# Minibinder variants against a DUF4916 domain-containing protein

The binder covers a surface of the DUF4916 domain-containing protein made mostly of proline-rich loops, with charged residues from a helix and a strand along one side. The binder has 83 residues and initially meets this surface with its N-terminal loop and first two helices. All structures and outcomes here are predictions, not measurements, and may be mistaken.

Target sequence: MSLLPAPLYEQIEKSIPIACVDFVPLRRTSTIEVGLIERESPFGVVWCHLGGRILRGETVAQALRRHAVDTLDVELDLPADPQPDYVYQWFPPAVAPNDGTPHGDDPRKQAIGLSFIVEMVGEPRPRNEALGFDYFALDSLPQPLWPGTEYLVRTMLERRRGASADATGR

Starting binder: SDDDGLSEEDIKDIVYNALVYVFRQIKKGNAASQNTQQALKYIEKHIKSPEEARQEVERVREKLGKEPGAEAALEYLLSLLLQ

Each variant is made from, and compared with, the parent, meaning the best design so far. Mutated positions always belong to the binder.

## The N-terminal loop and helix 1

The first variant changes D to W at position 3, where the aspartate forms a salt bridge with target R39. It scores below the parent and has no reliable placement on the target. The bulky indole may be hard to accommodate here.

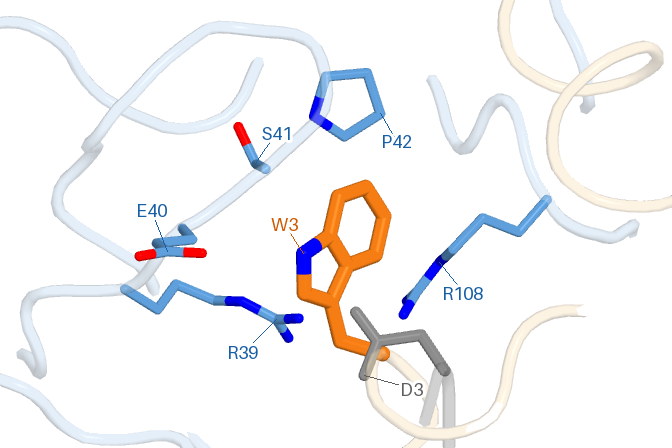
D to W at position 3 beside target R39, P42 and R108, with the old side chain in gray, the new one in orange and target residues in blue. Dashes in these pictures mark polar contacts in a single prediction; the text counts only contacts that most of the models share.

In helix 1, Y to R at position 16 replaces a ring that rests on target A94. This variant scores far below the parent, and its binding mode is uncertain. A long, charged side chain is probably a poor partner for alanine's methyl group.

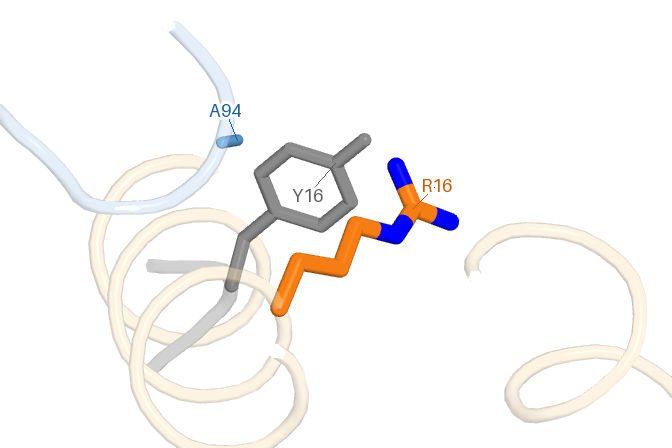
Y to R at position 16, next to target A94.

N to Q at position 17 lengthens an amide that lies against target P92, P93 and P107 and hydrogen-bonds to the backbone of A94. The result is about level with the parent. Glutamine keeps these contacts, suggesting that either amide serves, although binder Y16 loses its contact with target A94.

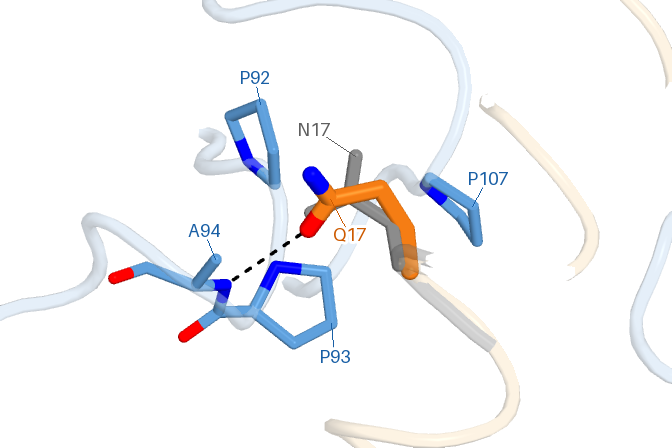
N to Q at position 17, among target P92, P93, A94 and P107.

One variant combines D to K at position 10, D to M at position 13, Y to V at position 21 and Y to F at position 42. Both aspartates form salt bridges with target K14, and the first also lies against target E10. Binder Y21 contacts target F43, P93, D105 and P147, while binder Y42 rests on target P42. Together the mutations score far below the parent, with no dependable pose. Lost charge pairing and a smaller side chain at 21 are plausible causes, but cannot be separated.

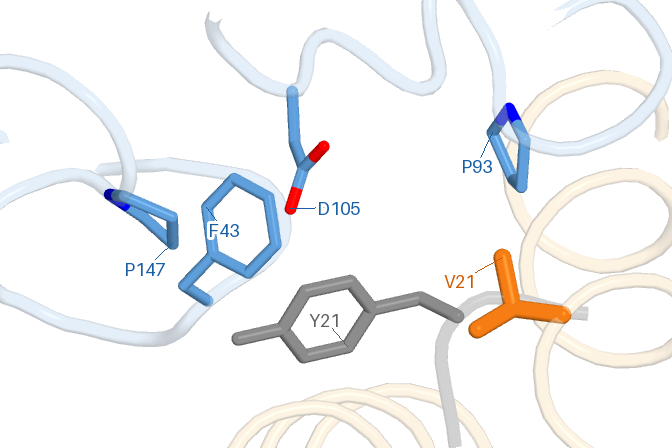
Y to V at position 21, with target F43, P93, D105 and P147.

## Helix 2 and the interface edges

E to K at position 67 reverses a loop charge that only grazes target N98. The variant falls below the parent and cannot be placed with confidence. So faint a contact does not explain the drop.

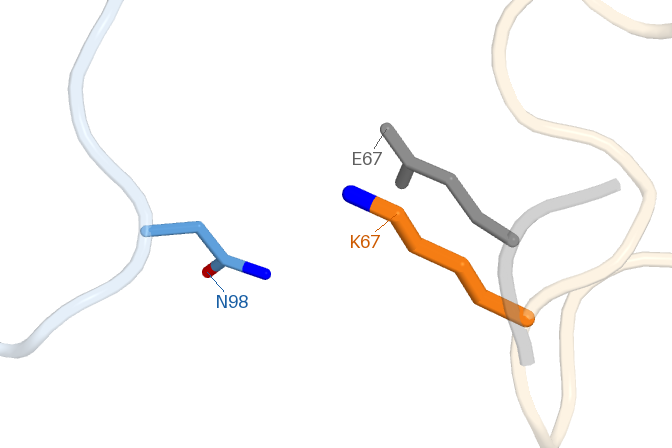
E to K at position 67, near target N98.

In helix 2, Q to F at position 38 replaces a side chain lying against target F43 and G44. It scores far below the parent. No convincing complex emerges, perhaps because a rigid ring lacks room so close to the target loop.

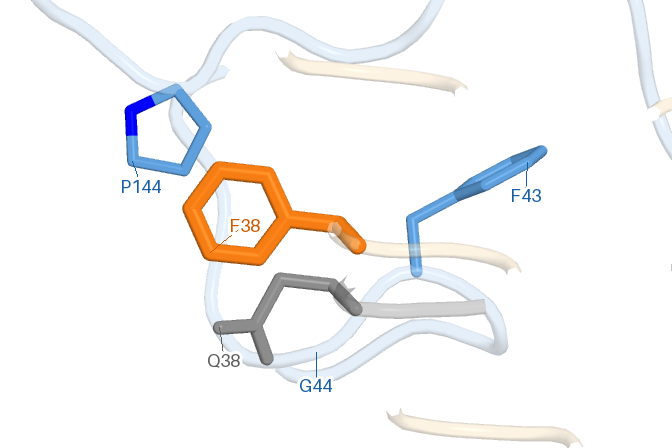
Q to F at position 38, facing target F43, G44 and P144.

The next variant carries E to F at position 9, Y to N at position 16, N to H at position 35 and Y to W at position 42. In that order, the old residues brush target K14, rest on A94, contact P147 while hydrogen-bonding to the L145 backbone, and lean on P42. The combination scores about even with the parent.

The pose shifts. Binder F9 lies against target K14, binder H35 keeps its hydrogen bond, and binder W42 bonds to the backbone of target S41. Meanwhile binder N16 has no lasting contact, and binder N17 trades target P92, P93 and A94 for a bond to the P107 backbone. Gains and losses may cancel.

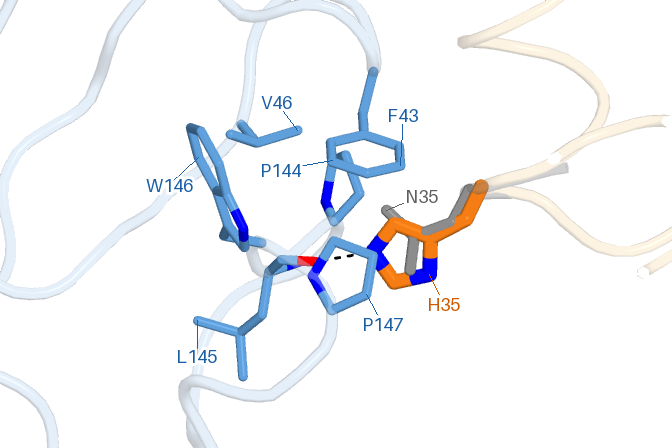
N to H at position 35, with target F43, P144, L145 and P147.

## Around the target's P42 loop

D to F at position 3 again replaces the aspartate paired with target R39. The score is essentially unchanged from the parent's. Phenylalanine settles against target S41, P42 and R108, which may repay the lost salt bridge in a way the larger tryptophan cannot.

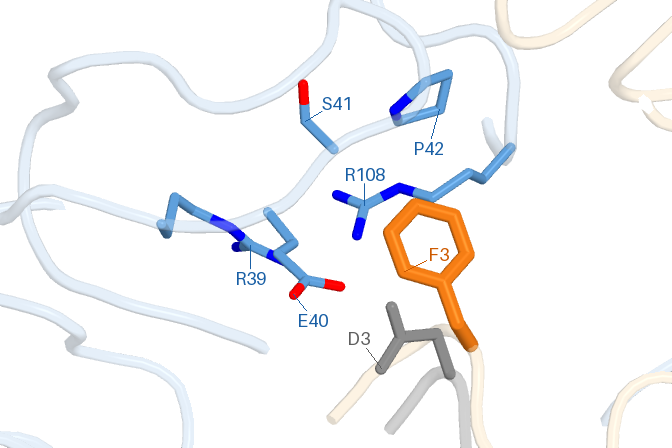
D to F at position 3, beside target R39, S41, P42 and R108.

I to W at position 14 enlarges a side chain nestled among target P42, P107 and R108. This lands far below the parent, without a trustworthy pose. The space that holds isoleucine is probably too tight for an indole.

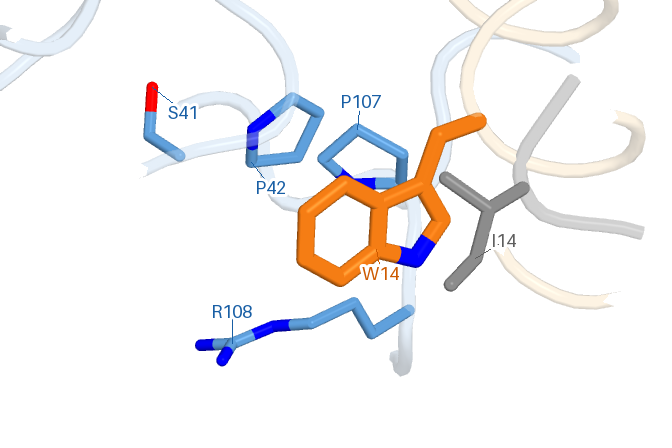
I to W at position 14, among target P42, P107 and R108.

Q to G at position 38 removes the side chain that meets target F43 and G44. The variant scores far above the parent and takes its place. Glycine only skims target P42, F43 and G44, and binder S7 gains a hydrogen bond to target E10. Glycine usually costs helix stability, so this result, alongside that for phenylalanine, suggests that clearance for the target loop matters more here.

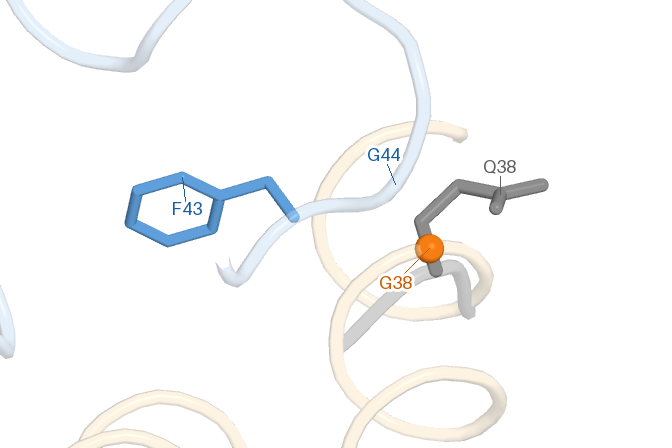
Q to G at position 38, opposite target F43 and G44.

D to Y at position 2 replaces an aspartate that, in this parent, pairs with target K109 but sits near the like charge of target E13. It scores above the parent and is carried forward. Tyrosine lies along target E40, S41 and P42, its backbone hydrogen-bonding to E40, and binder N17 adds a bond to the target P107 backbone. Both added packing and relief of repulsion may contribute.

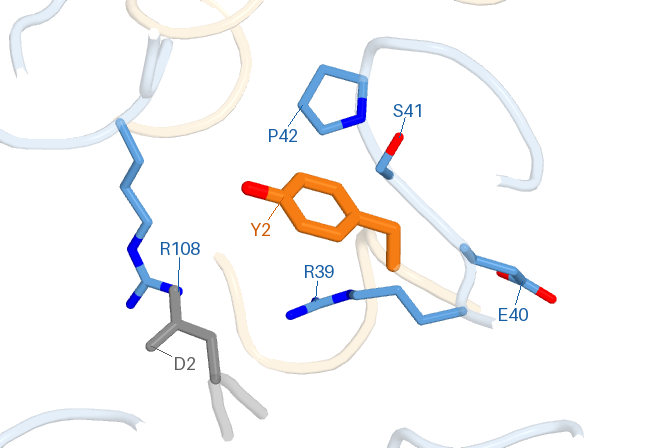
D to Y at position 2 near target E40, S41 and P42, with the old binder laid onto the new pose.

A to V at position 18 enlarges a residue in glancing contact with target P107. The variant roughly ties with the parent and is not kept. Valine meets that proline more fully, but binder Y2 loses its packing against target E40, possibly offsetting the gain.

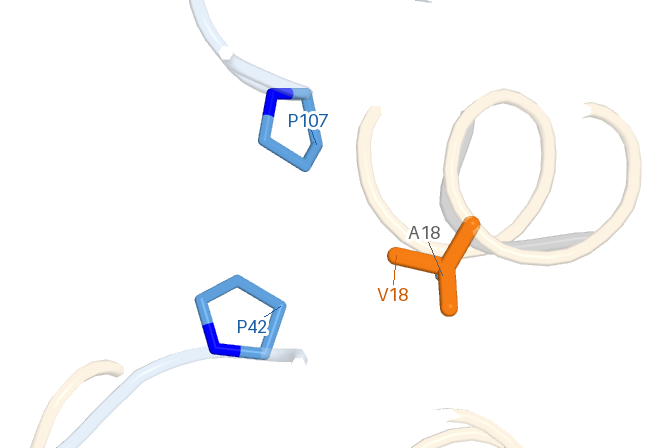
A to V at position 18, with target P42 and P107.

## Across the helical face

Another variant joins D to A at position 10, R to K at position 24, E to K at position 44 and L to F at position 64. Binder D10 pairs with target K14 while lying against the negative target E10. Binder R24 grazes target P93, and the other two make no consistent contact. The set scores above the parent and becomes the new one.

Alanine still touches target E10, now without like-charge repulsion. Binder K24 hydrogen-bonds to the target P93 backbone, and helix 3 reaches target A94 through packing by binder F64 and a hydrogen bond from binder K63. Any of these could account for the gain.

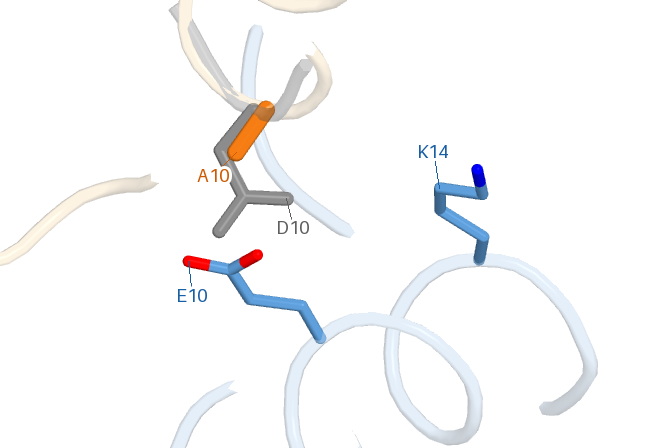
D to A at position 10, beside target E10 and K14.

Next come I to N at position 14, Y to F at position 21, F to W at position 64 and E to D at position 67. On the target, the isoleucine contacts P42, P107 and R108, and the tyrosine F43, P93, D105 and P147. The phenylalanine rests on A94, and the glutamate brushes N98. This variant scores below the parent.

Both new rings keep their predecessors' partners. Binder N14 hydrogen-bonds to target K14 but leaves the prolines, and binder Y2 lets go of target E40. Lost nonpolar packing at 14 is a plausible cause, though it is not isolated.

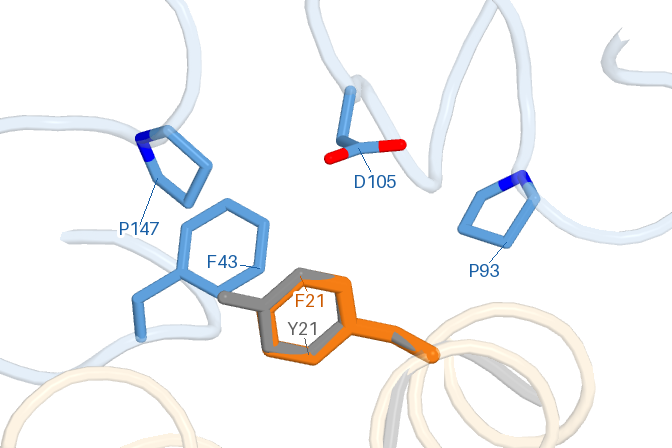
Y to F at position 21, among target F43, P93, D105 and P147.

Y to F at position 21 recurs with Q to I at position 34, A to I at position 39 and E to T at position 67. Binder Y21 and E67 start as before, binder Q34 rests on target P144, and binder A39 lightly touches target P42 and F43. The score comes out below the parent's.

Contacts at 21 and 34 persist, and binder I39 presses on target P42 and F43, but binder N17 loses its bond to target P107. This variant and the previous one both lack the hydroxyl at 21 and the light contact at 67. Either loss could matter, as could crowding at 39.

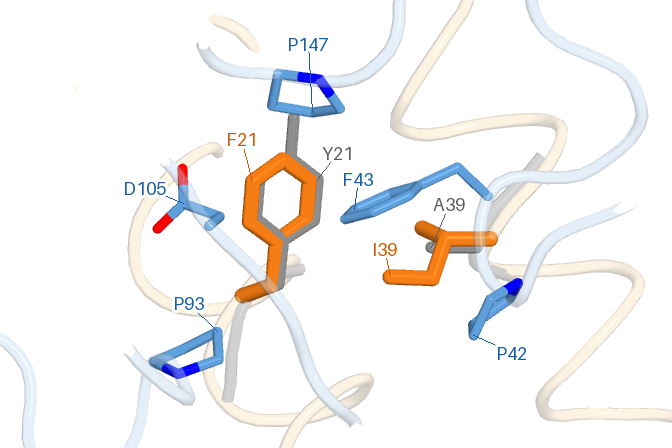
Y to F at position 21 and A to I at position 39, with target P42, F43, P93, D105 and P147.

On its own, Y to K at position 21 replaces the ring that sits among target F43, P93, D105 and P147. It scores far below the parent and yields no credible pose. Although lysine could in principle pair with the aspartate, it probably cannot supply the flat surface that phenylalanine and prolines favor.

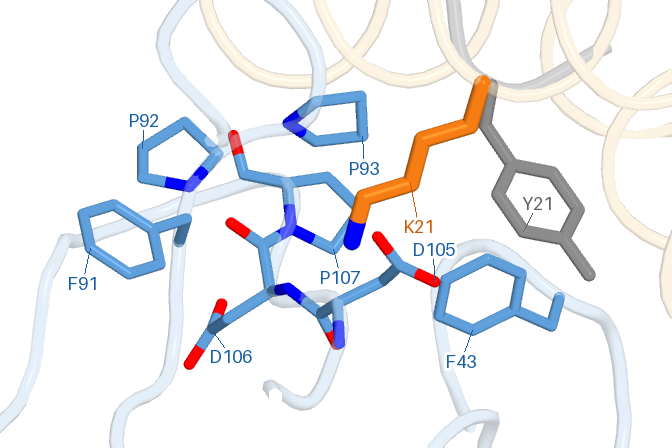
Y to K at position 21 near target F43, P93 and D105, with the variant laid onto the earlier design's pose.

A further variant makes L to Q at position 6, E to I at position 9, Y to R at position 42 and F to L at position 64. The old residues respectively brush target E10 and R108, form a salt bridge with K14, rest on P42 and contact A94. The combination falls far below the parent.

Binder R42 gains a salt bridge with target E40 and a bond to the S41 backbone, but leaves the proline. Position 9 loses its salt bridge, binder Y2 loses target E40, and positions 16 and 64 both lose target A94. These scattered losses seem to outweigh the new polar contacts.

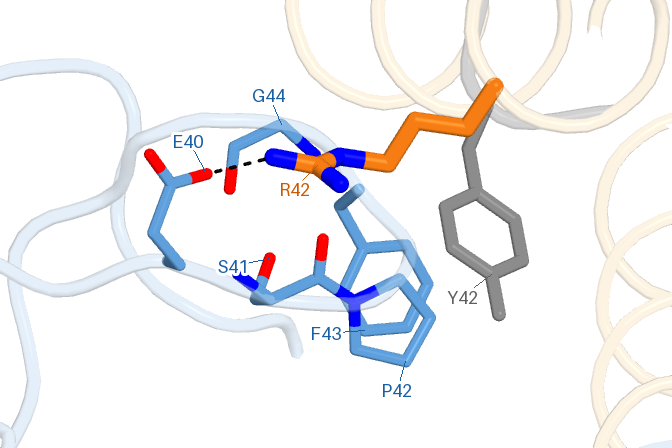
Y to R at position 42, beside target E40, S41, P42 and G44.

N to L at position 35 removes an amide that hydrogen-bonds to the target L145 backbone and touches P147. The variant scores on a par with the parent, which stays. Leucine lies against target F43, P144 and P147, so nonpolar packing apparently substitutes for the bond.

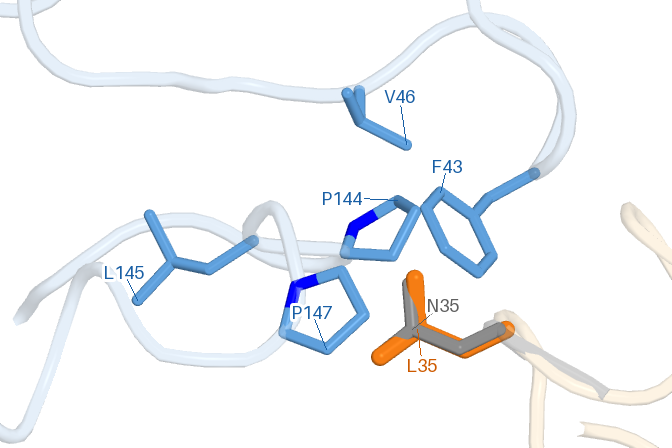
N to L at position 35, with target F43, P144, L145 and P147.

## The whole interface

The best design scores far above the start and has a confidently predicted interface. It carries Y2, A10, K24, G38, K44 and F64.

Final binder: SYDDGLSEEAIKDIVYNALVYVFKQIKKGNAASQNTQGALKYIKKHIKSPEEARQEVERVREKFGKEPGAEAALEYLLSLLLQ

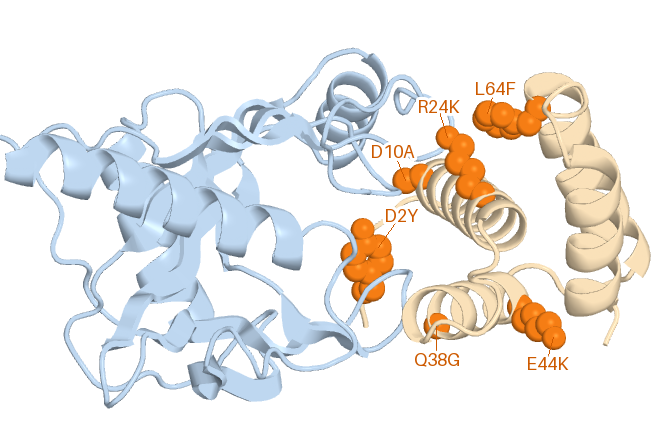
The final complex, with the target in pale blue, the binder in pale orange and side chains that differ from the start as orange spheres.

The predictions favor a binder whose helix 1 fits the target's prolines, with a medium-sized nonpolar residue at 14, an amide at 17 to bond with the target backbone, and tyrosine at 21. On helix 2 they favor glycine at 38, opposite target F43 and G44, and accept asparagine or leucine at 35. At the edge, tyrosine is preferred to aspartate at 2.

Support for alanine at 10, lysine at 24, aromatic rings at 42 and 64, and acids at 9 and 13 facing target K14 comes only from combined mutations. The predictions argue against tryptophan at 3 or 14, a bulky ring at 38, and positive charge at 16, 21 or 67.